The nanobody in this study covered a largely helical patch on a bacterial four-helix bundle copper-binding protein. The patch lay mostly along the helix nearest the C-terminus, where long charged side chains gave way to small alanines and a serine, and it extended onto the helix nearest the N-terminus. The structures and binding effects described here all came from prediction rather than measurement.

Target sequence: MSHHSSPEMQACIANCLDCFAKCEMCIAHCIGEAGMEACLKACLDCATTCPACVTLMSYESPLHAKMCGVCADACAICATECEKFPDHDHCRLCAEACRKCEASCHAMSQGM

Starting nanobody sequence: EVQLVESGGGLVQAGGSLRLSCVASGINIDDSDLAWYRQPPGNERDWVATILPNPTSYADSVKGRFTVSRDNAKNTLYLQMNSLEPEDTATYYCWDYDNRIWGQGTLVTVSS

Residues were numbered sequentially along each chain, not by an antibody convention. At the start, the binder's Asp33 (CDR1) and Asp98 (CDR3) formed salt bridges with target Lys100, and its Arg100 (CDR3) formed one with target Glu96. CDR2 lay over target Ala103, Ser104 and Ala107, while framework Trp47 rested against target Arg99. Each mutant was compared with the parent sequence, meaning the best design up to that point.

The replacement p.Trp95Tyr, in CDR3, was favored by the calculation. Tryptophan had simply leaned on target Glu96, whereas tyrosine kept that contact and added a hydrogen bond. A phenolic hydroxyl is a good donor to a carboxylate, which may have helped, as may the smaller ring. Although framework Glu44 lost its contact with target Pro86, this mutant became the parent sequence.

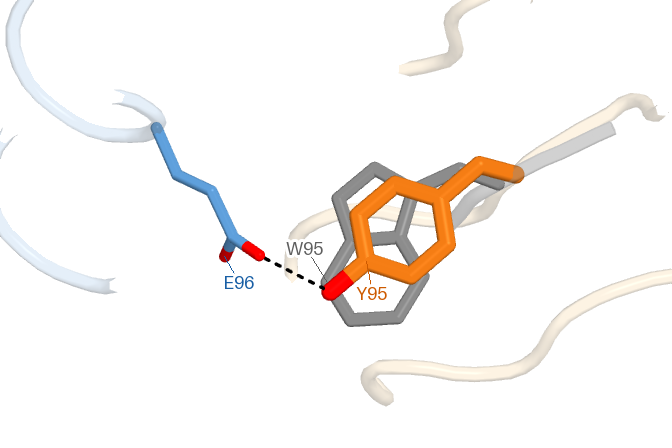
Position 95 in p.Trp95Tyr beside target Glu96, with the old side chain gray, the new one orange and target residues blue. In every panel, a dashed line is a polar contact in that particular model; the discussion ignores those that don't recur across predictions.

The double mutant p.Asn54Val/p.Asp98Pro was far less likely to bind, by the model, and could not be placed reliably on the target. In the parent, Asn54 of CDR2 hydrogen-bonded to target Glu8, and Asp98 paired with target Lys100. Neither new side chain could offer those interactions, and proline might also have distorted CDR3, but the two effects could not be separated.

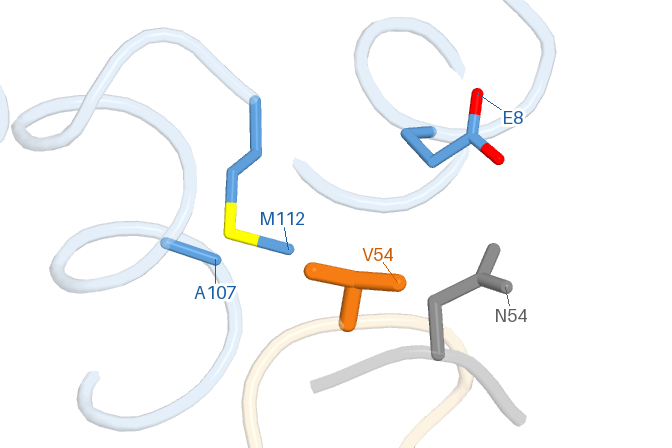
p.Asn54Val laid onto the parent's pose, with target Glu8, Ala107 and Met112.

The calculation strongly disfavored p.Tyr97Gln, in CDR3. Tyr97 had lain against both Glu96 and Lys100 of the target, and without it no dependable binding arrangement emerged. An aromatic ring offers a broad, rigid surface for the methylene groups of long charged residues, which a flexible glutamine probably could not supply.

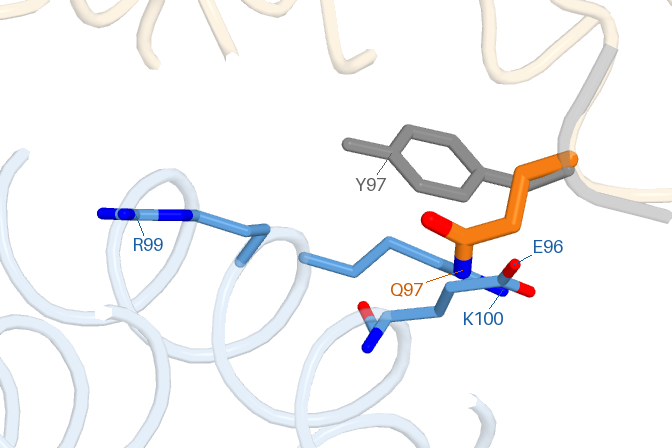
p.Tyr97Gln superimposed on the parent's pose, with target Glu96, Arg99 and Lys100.

The single replacement p.Asn54Phe was computed to be unfavorable. The ring still touched target Glu8 and also reached Ala107 and Met112, but the hydrogen bond to Glu8 disappeared, and binder Leu52 lost contact with target Ser104. In this loop, the added nonpolar contact apparently did not repay those losses.

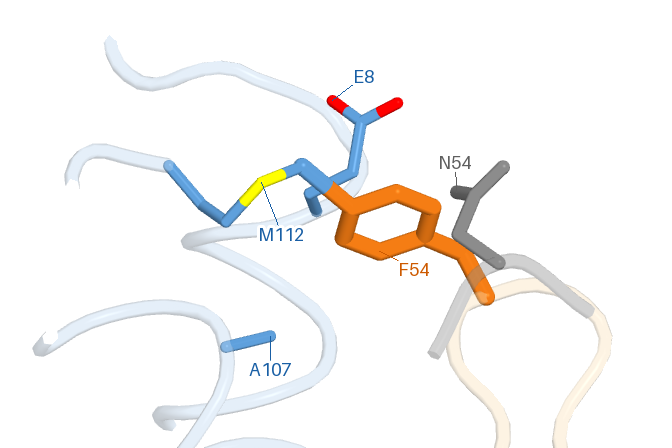
p.Asn54Phe with target Glu8, Ala107 and Met112.

Within CDR2, p.Thr50Trp/p.Leu52Gln was heavily disfavored by the calculation. Thr50 had sat against target Ala103, and Leu52 had spanned target Lys100, Ala103 and Ser104. The mutant yielded no trustworthy complex. Tryptophan may have been too large for such a close approach to the helix, or glutamine too polar to stand in for leucine.

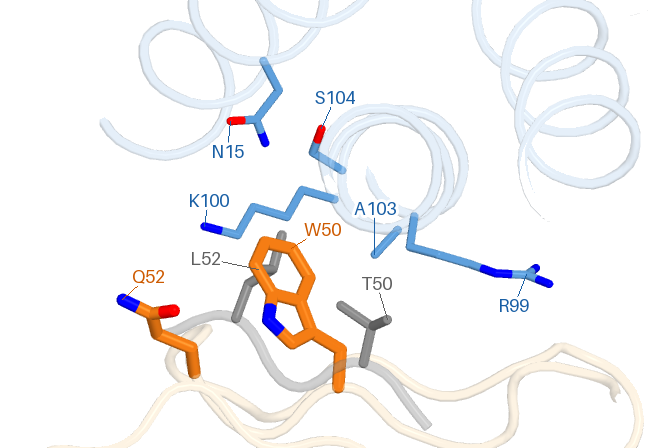
p.Thr50Trp/p.Leu52Gln with target Asn15, Arg99, Lys100, Ala103 and Ser104.

With p.Ser57Phe, also in CDR2, the nanobody was less likely to bind, by the model. Serine had touched only target Ala103, while phenylalanine reached Glu102 and His106 as well. The contacts gave no clear reason for the decline, though a bulky nonpolar ring may have been a poor neighbor for the carboxylate of Glu102.

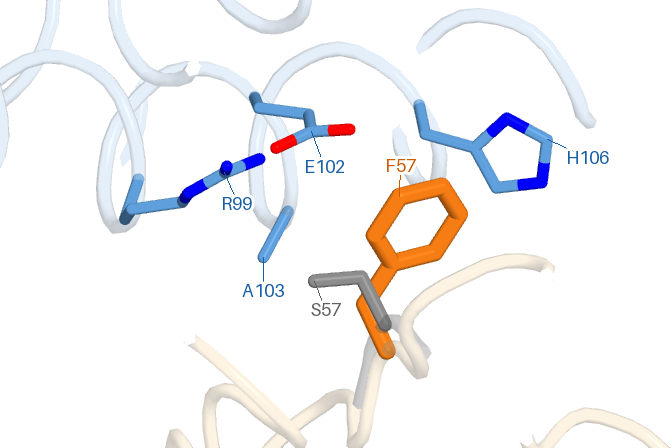
p.Ser57Phe with target Arg99, Glu102, Ala103 and His106.

The adjacent CDR2 replacements p.Asn54Phe/p.Pro55Ala were computed to be favorable. Phe54 again gave up the hydrogen bond to target Glu8, but now nestled among Glu8, Ala11, Ser104, Ala107 and Met112, bridging the two helices. Ala55 kept proline's contact with target Ala103 and lost the one with Ala107, while Leu52 no longer touched target Lys100.

Because Phe54 alone had been unfavorable, the comparison suggested that removing the rigid proline let the ring settle more fully against the target. Ala55 was not examined alone, so the gain belonged to the pair. Both joined Tyr95 in the new parent sequence.

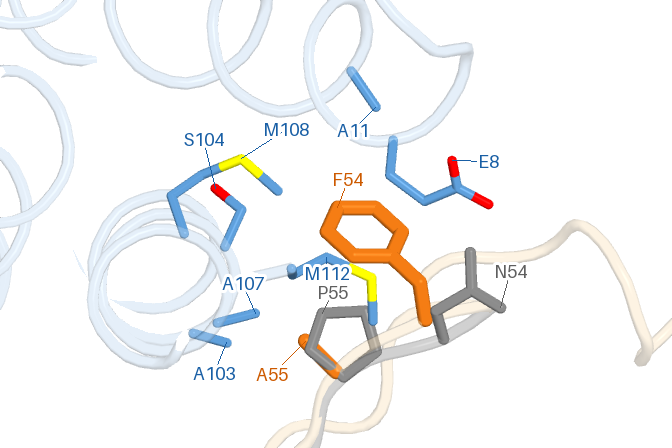
p.Asn54Phe/p.Pro55Ala with target Glu8, Ala11, Ala103, Ser104, Ala107, Met108 and Met112.

The mutant p.Leu52Thr/p.Asp98Val was strongly disfavored by the calculation. Neither new residue kept a stable hold on the target, so leucine's contacts with Ala103 and Ser104 vanished along with aspartate's salt bridge to Lys100. Binder Thr50 left Ala103, Tyr97 picked up Arg99, and Phe54 exchanged Ser104 and Ala107 for Pro7. These scattered changes suggested that the binder had shifted, and either replacement could have contributed.

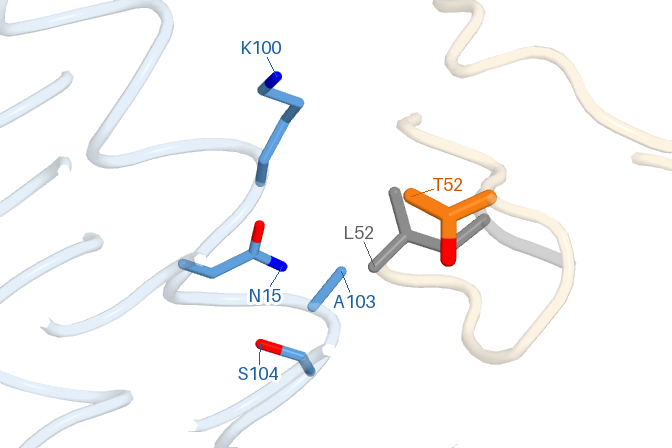
p.Leu52Thr from the double mutant, with target Asn15, Lys100, Ala103 and Ser104.

For p.Ser57Ala, the calculation showed no real preference, and the parent sequence was retained. Alanine preserved the contact with target Ala103 and added one with Glu102, while Leu52 regained target Lys100. The serine hydroxyl therefore seemed dispensable, provided the side chain stayed small.

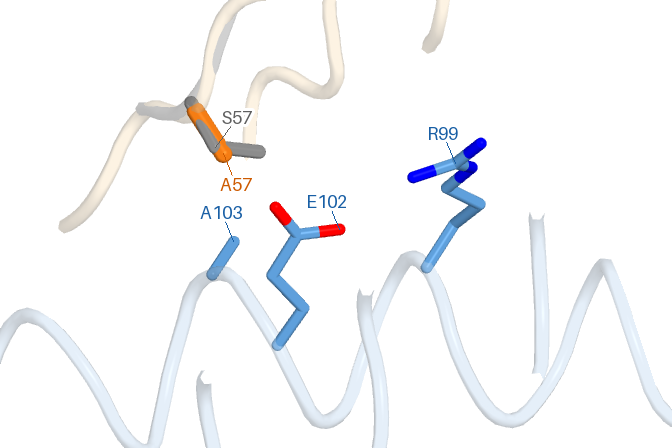
p.Ser57Ala with target Arg99, Glu102 and Ala103.

The pair p.Thr50Asp/p.Leu52Tyr was computed to be highly unfavorable, and its position on the target was uncertain. Both original residues had rested on target Ala103, with Leu52 also covering Ser104. A carboxylate beside an alanine methyl group would lose water without gaining a partner, and tyrosine might have crowded the space that leucine filled. Either explanation remained possible.

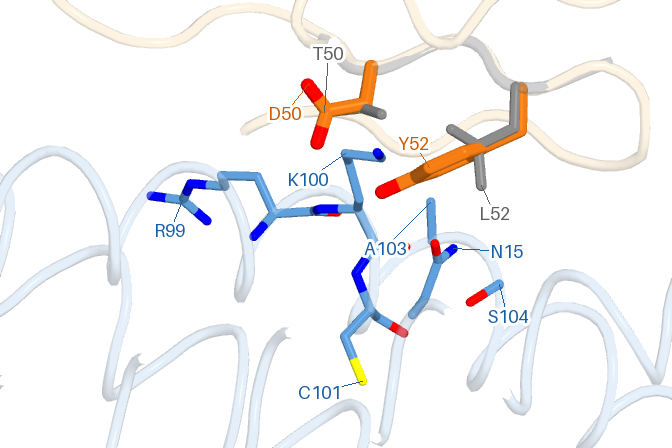
p.Thr50Asp/p.Leu52Tyr laid onto the parent's pose, with target Asn15, Arg99, Lys100, Cys101, Ala103 and Ser104.

By the model, p.Tyr97His was much less likely to bind. Histidine still met target Lys100 but no longer reached Glu96, and binder Ala55 lost target Ala103. Taken with the glutamine result, this suggested that position 97 needed a ring large enough to span both charged residues, and that a smaller, more polar one was insufficient.

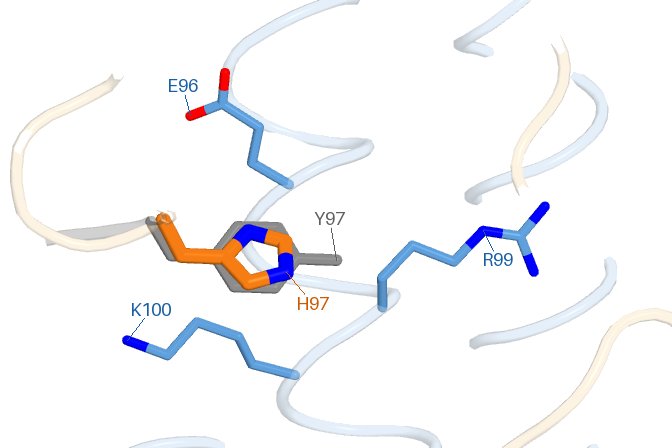
p.Tyr97His with target Glu96, Arg99 and Lys100.

The calculation weighed heavily against p.Ser57Val/p.Asp98Tyr and found no convincing placement for it. Valine put a branched side chain where serine had approached target Ala103, and tyrosine removed the charge that had paired with target Lys100. All three mutants lacking Asp98 had fared very poorly, but each carried a second replacement, so the importance of that salt bridge was only an inference.

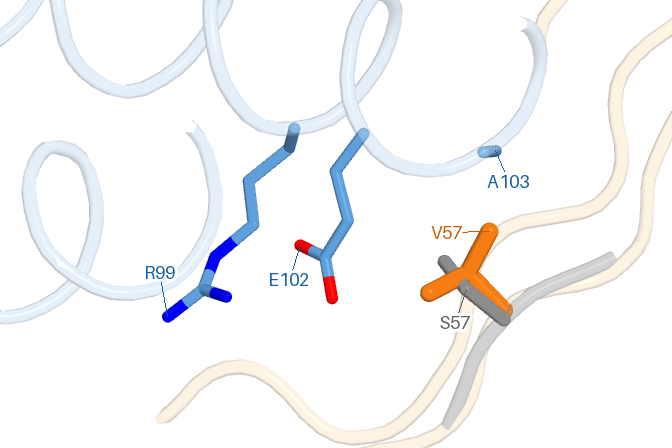
p.Ser57Val superimposed on the parent's pose, with target Arg99, Glu102 and Ala103.

The replacement p.Tyr95Phe was computed to be essentially neutral and was not adopted. Phenylalanine stayed against target Glu96 without the hydrogen bond, and Tyr97 gained a contact with target Arg99. The hydroxyl was thus not essential, and the earlier advantage over tryptophan may have owed more to the fit of a less bulky side chain.

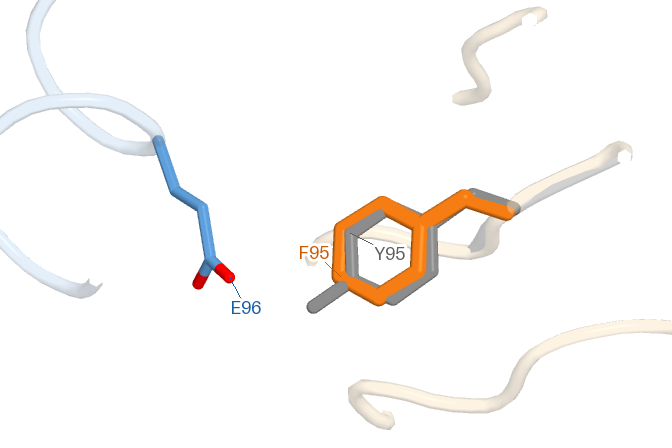
p.Tyr95Phe beside target Glu96.

On its own, p.Leu52Thr was computed to be very unfavorable. The shorter threonine kept neither of leucine's contacts with target Ala103 and Ser104, and Phe54 again slipped from Ser104 and Ala107 toward Pro7. Leu52 therefore appeared both to cover the helix and to hold the nearby ring in place. This replacement was enough for a large loss even with Asp98 intact, so the earlier p.Leu52Thr/p.Asp98Val result said little about the aspartate.

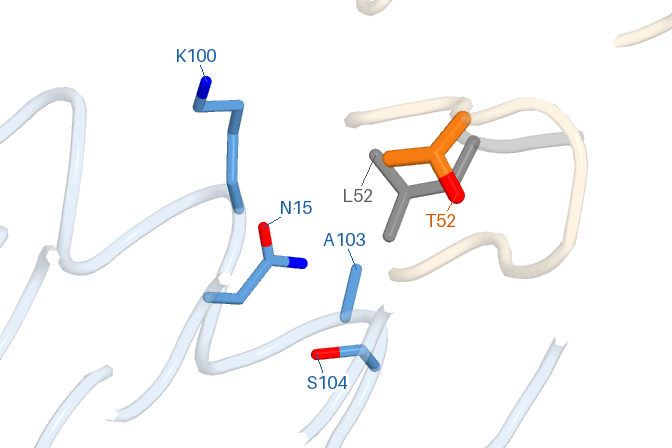
p.Leu52Thr with target Asn15, Lys100, Ala103 and Ser104.

The CDR3 mutant p.Arg100Met was about as likely to bind as its parent, by the model, and was not carried forward. Despite its salt bridge in the starting design, the binder's Arg100 by now only grazed target Leu93 and Glu96. Methionine just brushed Leu93, so this peripheral position apparently had little to lose.

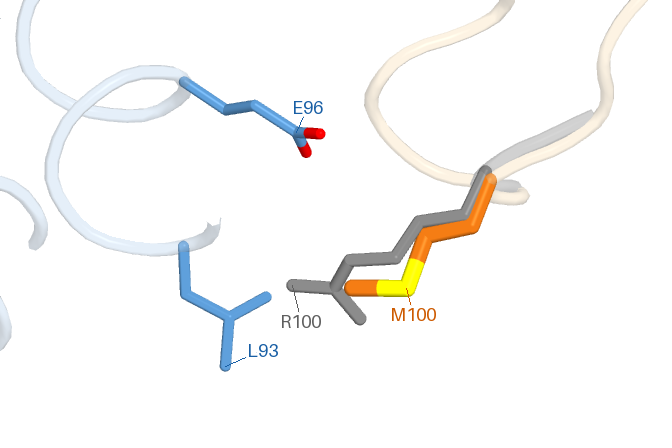
p.Arg100Met with target Leu93 and Glu96.

The combination p.Phe54Pro/p.Tyr97Asp was sharply disfavored by the calculation, which produced no reliable complex. It removed two aromatic rings at once, one lodged between the target's helices and the other lying on target Glu96 and Lys100. Proline could hardly have matched phenylalanine's reach, and aspartate may have been repelled by Glu96, though their separate costs were unknown.

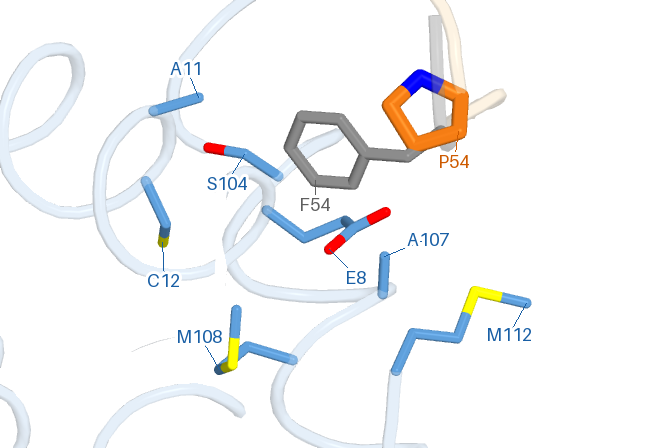
p.Phe54Pro from the double mutant, with target Glu8, Ala11, Cys12, Ser104, Ala107, Met108 and Met112.

Introducing p.Tyr95Arg made no appreciable difference to the computed outcome, and tyrosine was kept. A salt bridge to target Glu96 took the place of the ring contact and hydrogen bond. Since tyrosine, phenylalanine and arginine performed alike, this position seemed able to engage the glutamate in several ways.

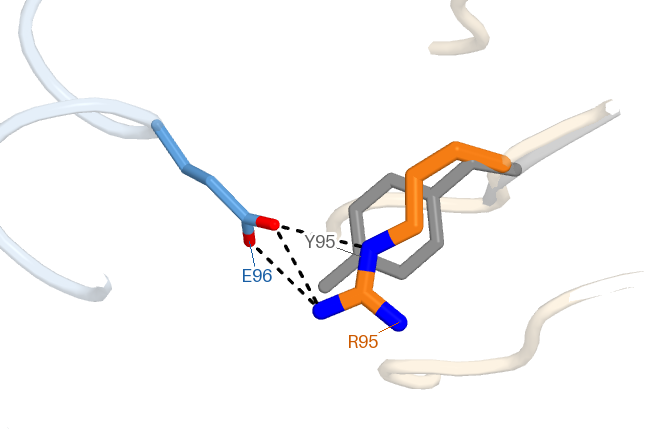
p.Tyr95Arg beside target Glu96.

The mutant p.Leu52Glu/p.Ser57Asn was far less likely to bind, by the model. Glu52 hydrogen-bonded to target Asn15 and touched Lys100, but abandoned Ala103 and Ser104. Asn57 kept target Ala103 and hydrogen-bonded to Glu102. Meanwhile, Phe54 moved off Ser104 and Ala107 toward Pro7, just as it had with Thr52. That resemblance pointed to the loss of leucine, although Asn57 could not be excluded, and the new hydrogen bonds evidently did not compensate.

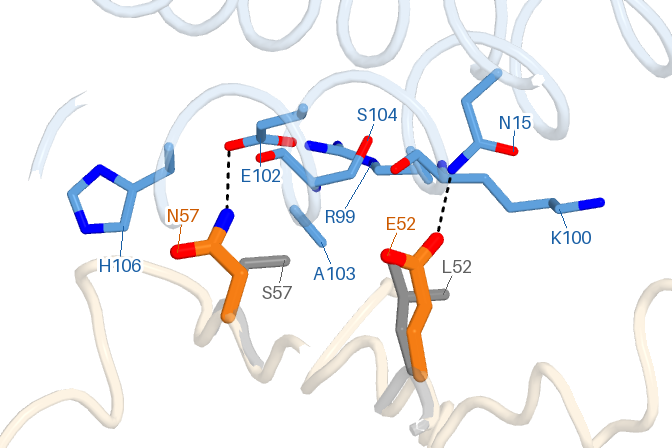
p.Leu52Glu/p.Ser57Asn with target Asn15, Arg99, Lys100, Glu102, Ala103, Ser104 and His106.

The best design overall was p.Asn54Phe/p.Pro55Ala/p.Trp95Tyr. It was strongly favored over the starting nanobody by the calculation, and its interface was predicted with confidence.

Final nanobody sequence: EVQLVESGGGLVQAGGSLRLSCVASGINIDDSDLAWYRQPPGNERDWVATILPFATSYADSVKGRFTVSRDNAKNTLYLQMNSLEPEDTATYYCYDYDNRIWGQGTLVTVSS

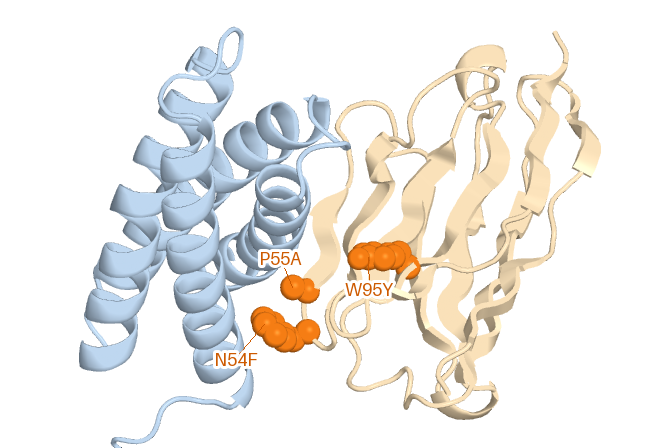
The final complex, with the target pale blue, the binder pale orange and the side chains that differ from the start as orange spheres.

Taken together, the predictions favored close, mostly nonpolar coverage of target Ala103, Ser104 and Ala107. The binder supplied this with leucine at position 52 and phenylalanine at 54, the latter extending to target Glu8, Ala11 and Met112 and helping only when accompanied by alanine at 55. Serine or alanine suited position 57, and threonine at 50 was never improved upon.

On the charged part of the helix, the predictions favored tyrosine at binder position 97, lying across target Glu96 and Lys100. Binder Asp33 and Asp98 paired with that lysine and Trp47 met target Arg99, although none was tested alone. Position 95 accepted tyrosine, phenylalanine or arginine, and position 100 tolerated the loss of its charge. The calculations argued against shorter or polar residues at 52, smaller polar residues at 97, bulky rings at 57, and trading the fit of Leu52 and Phe54 for extra hydrogen bonds.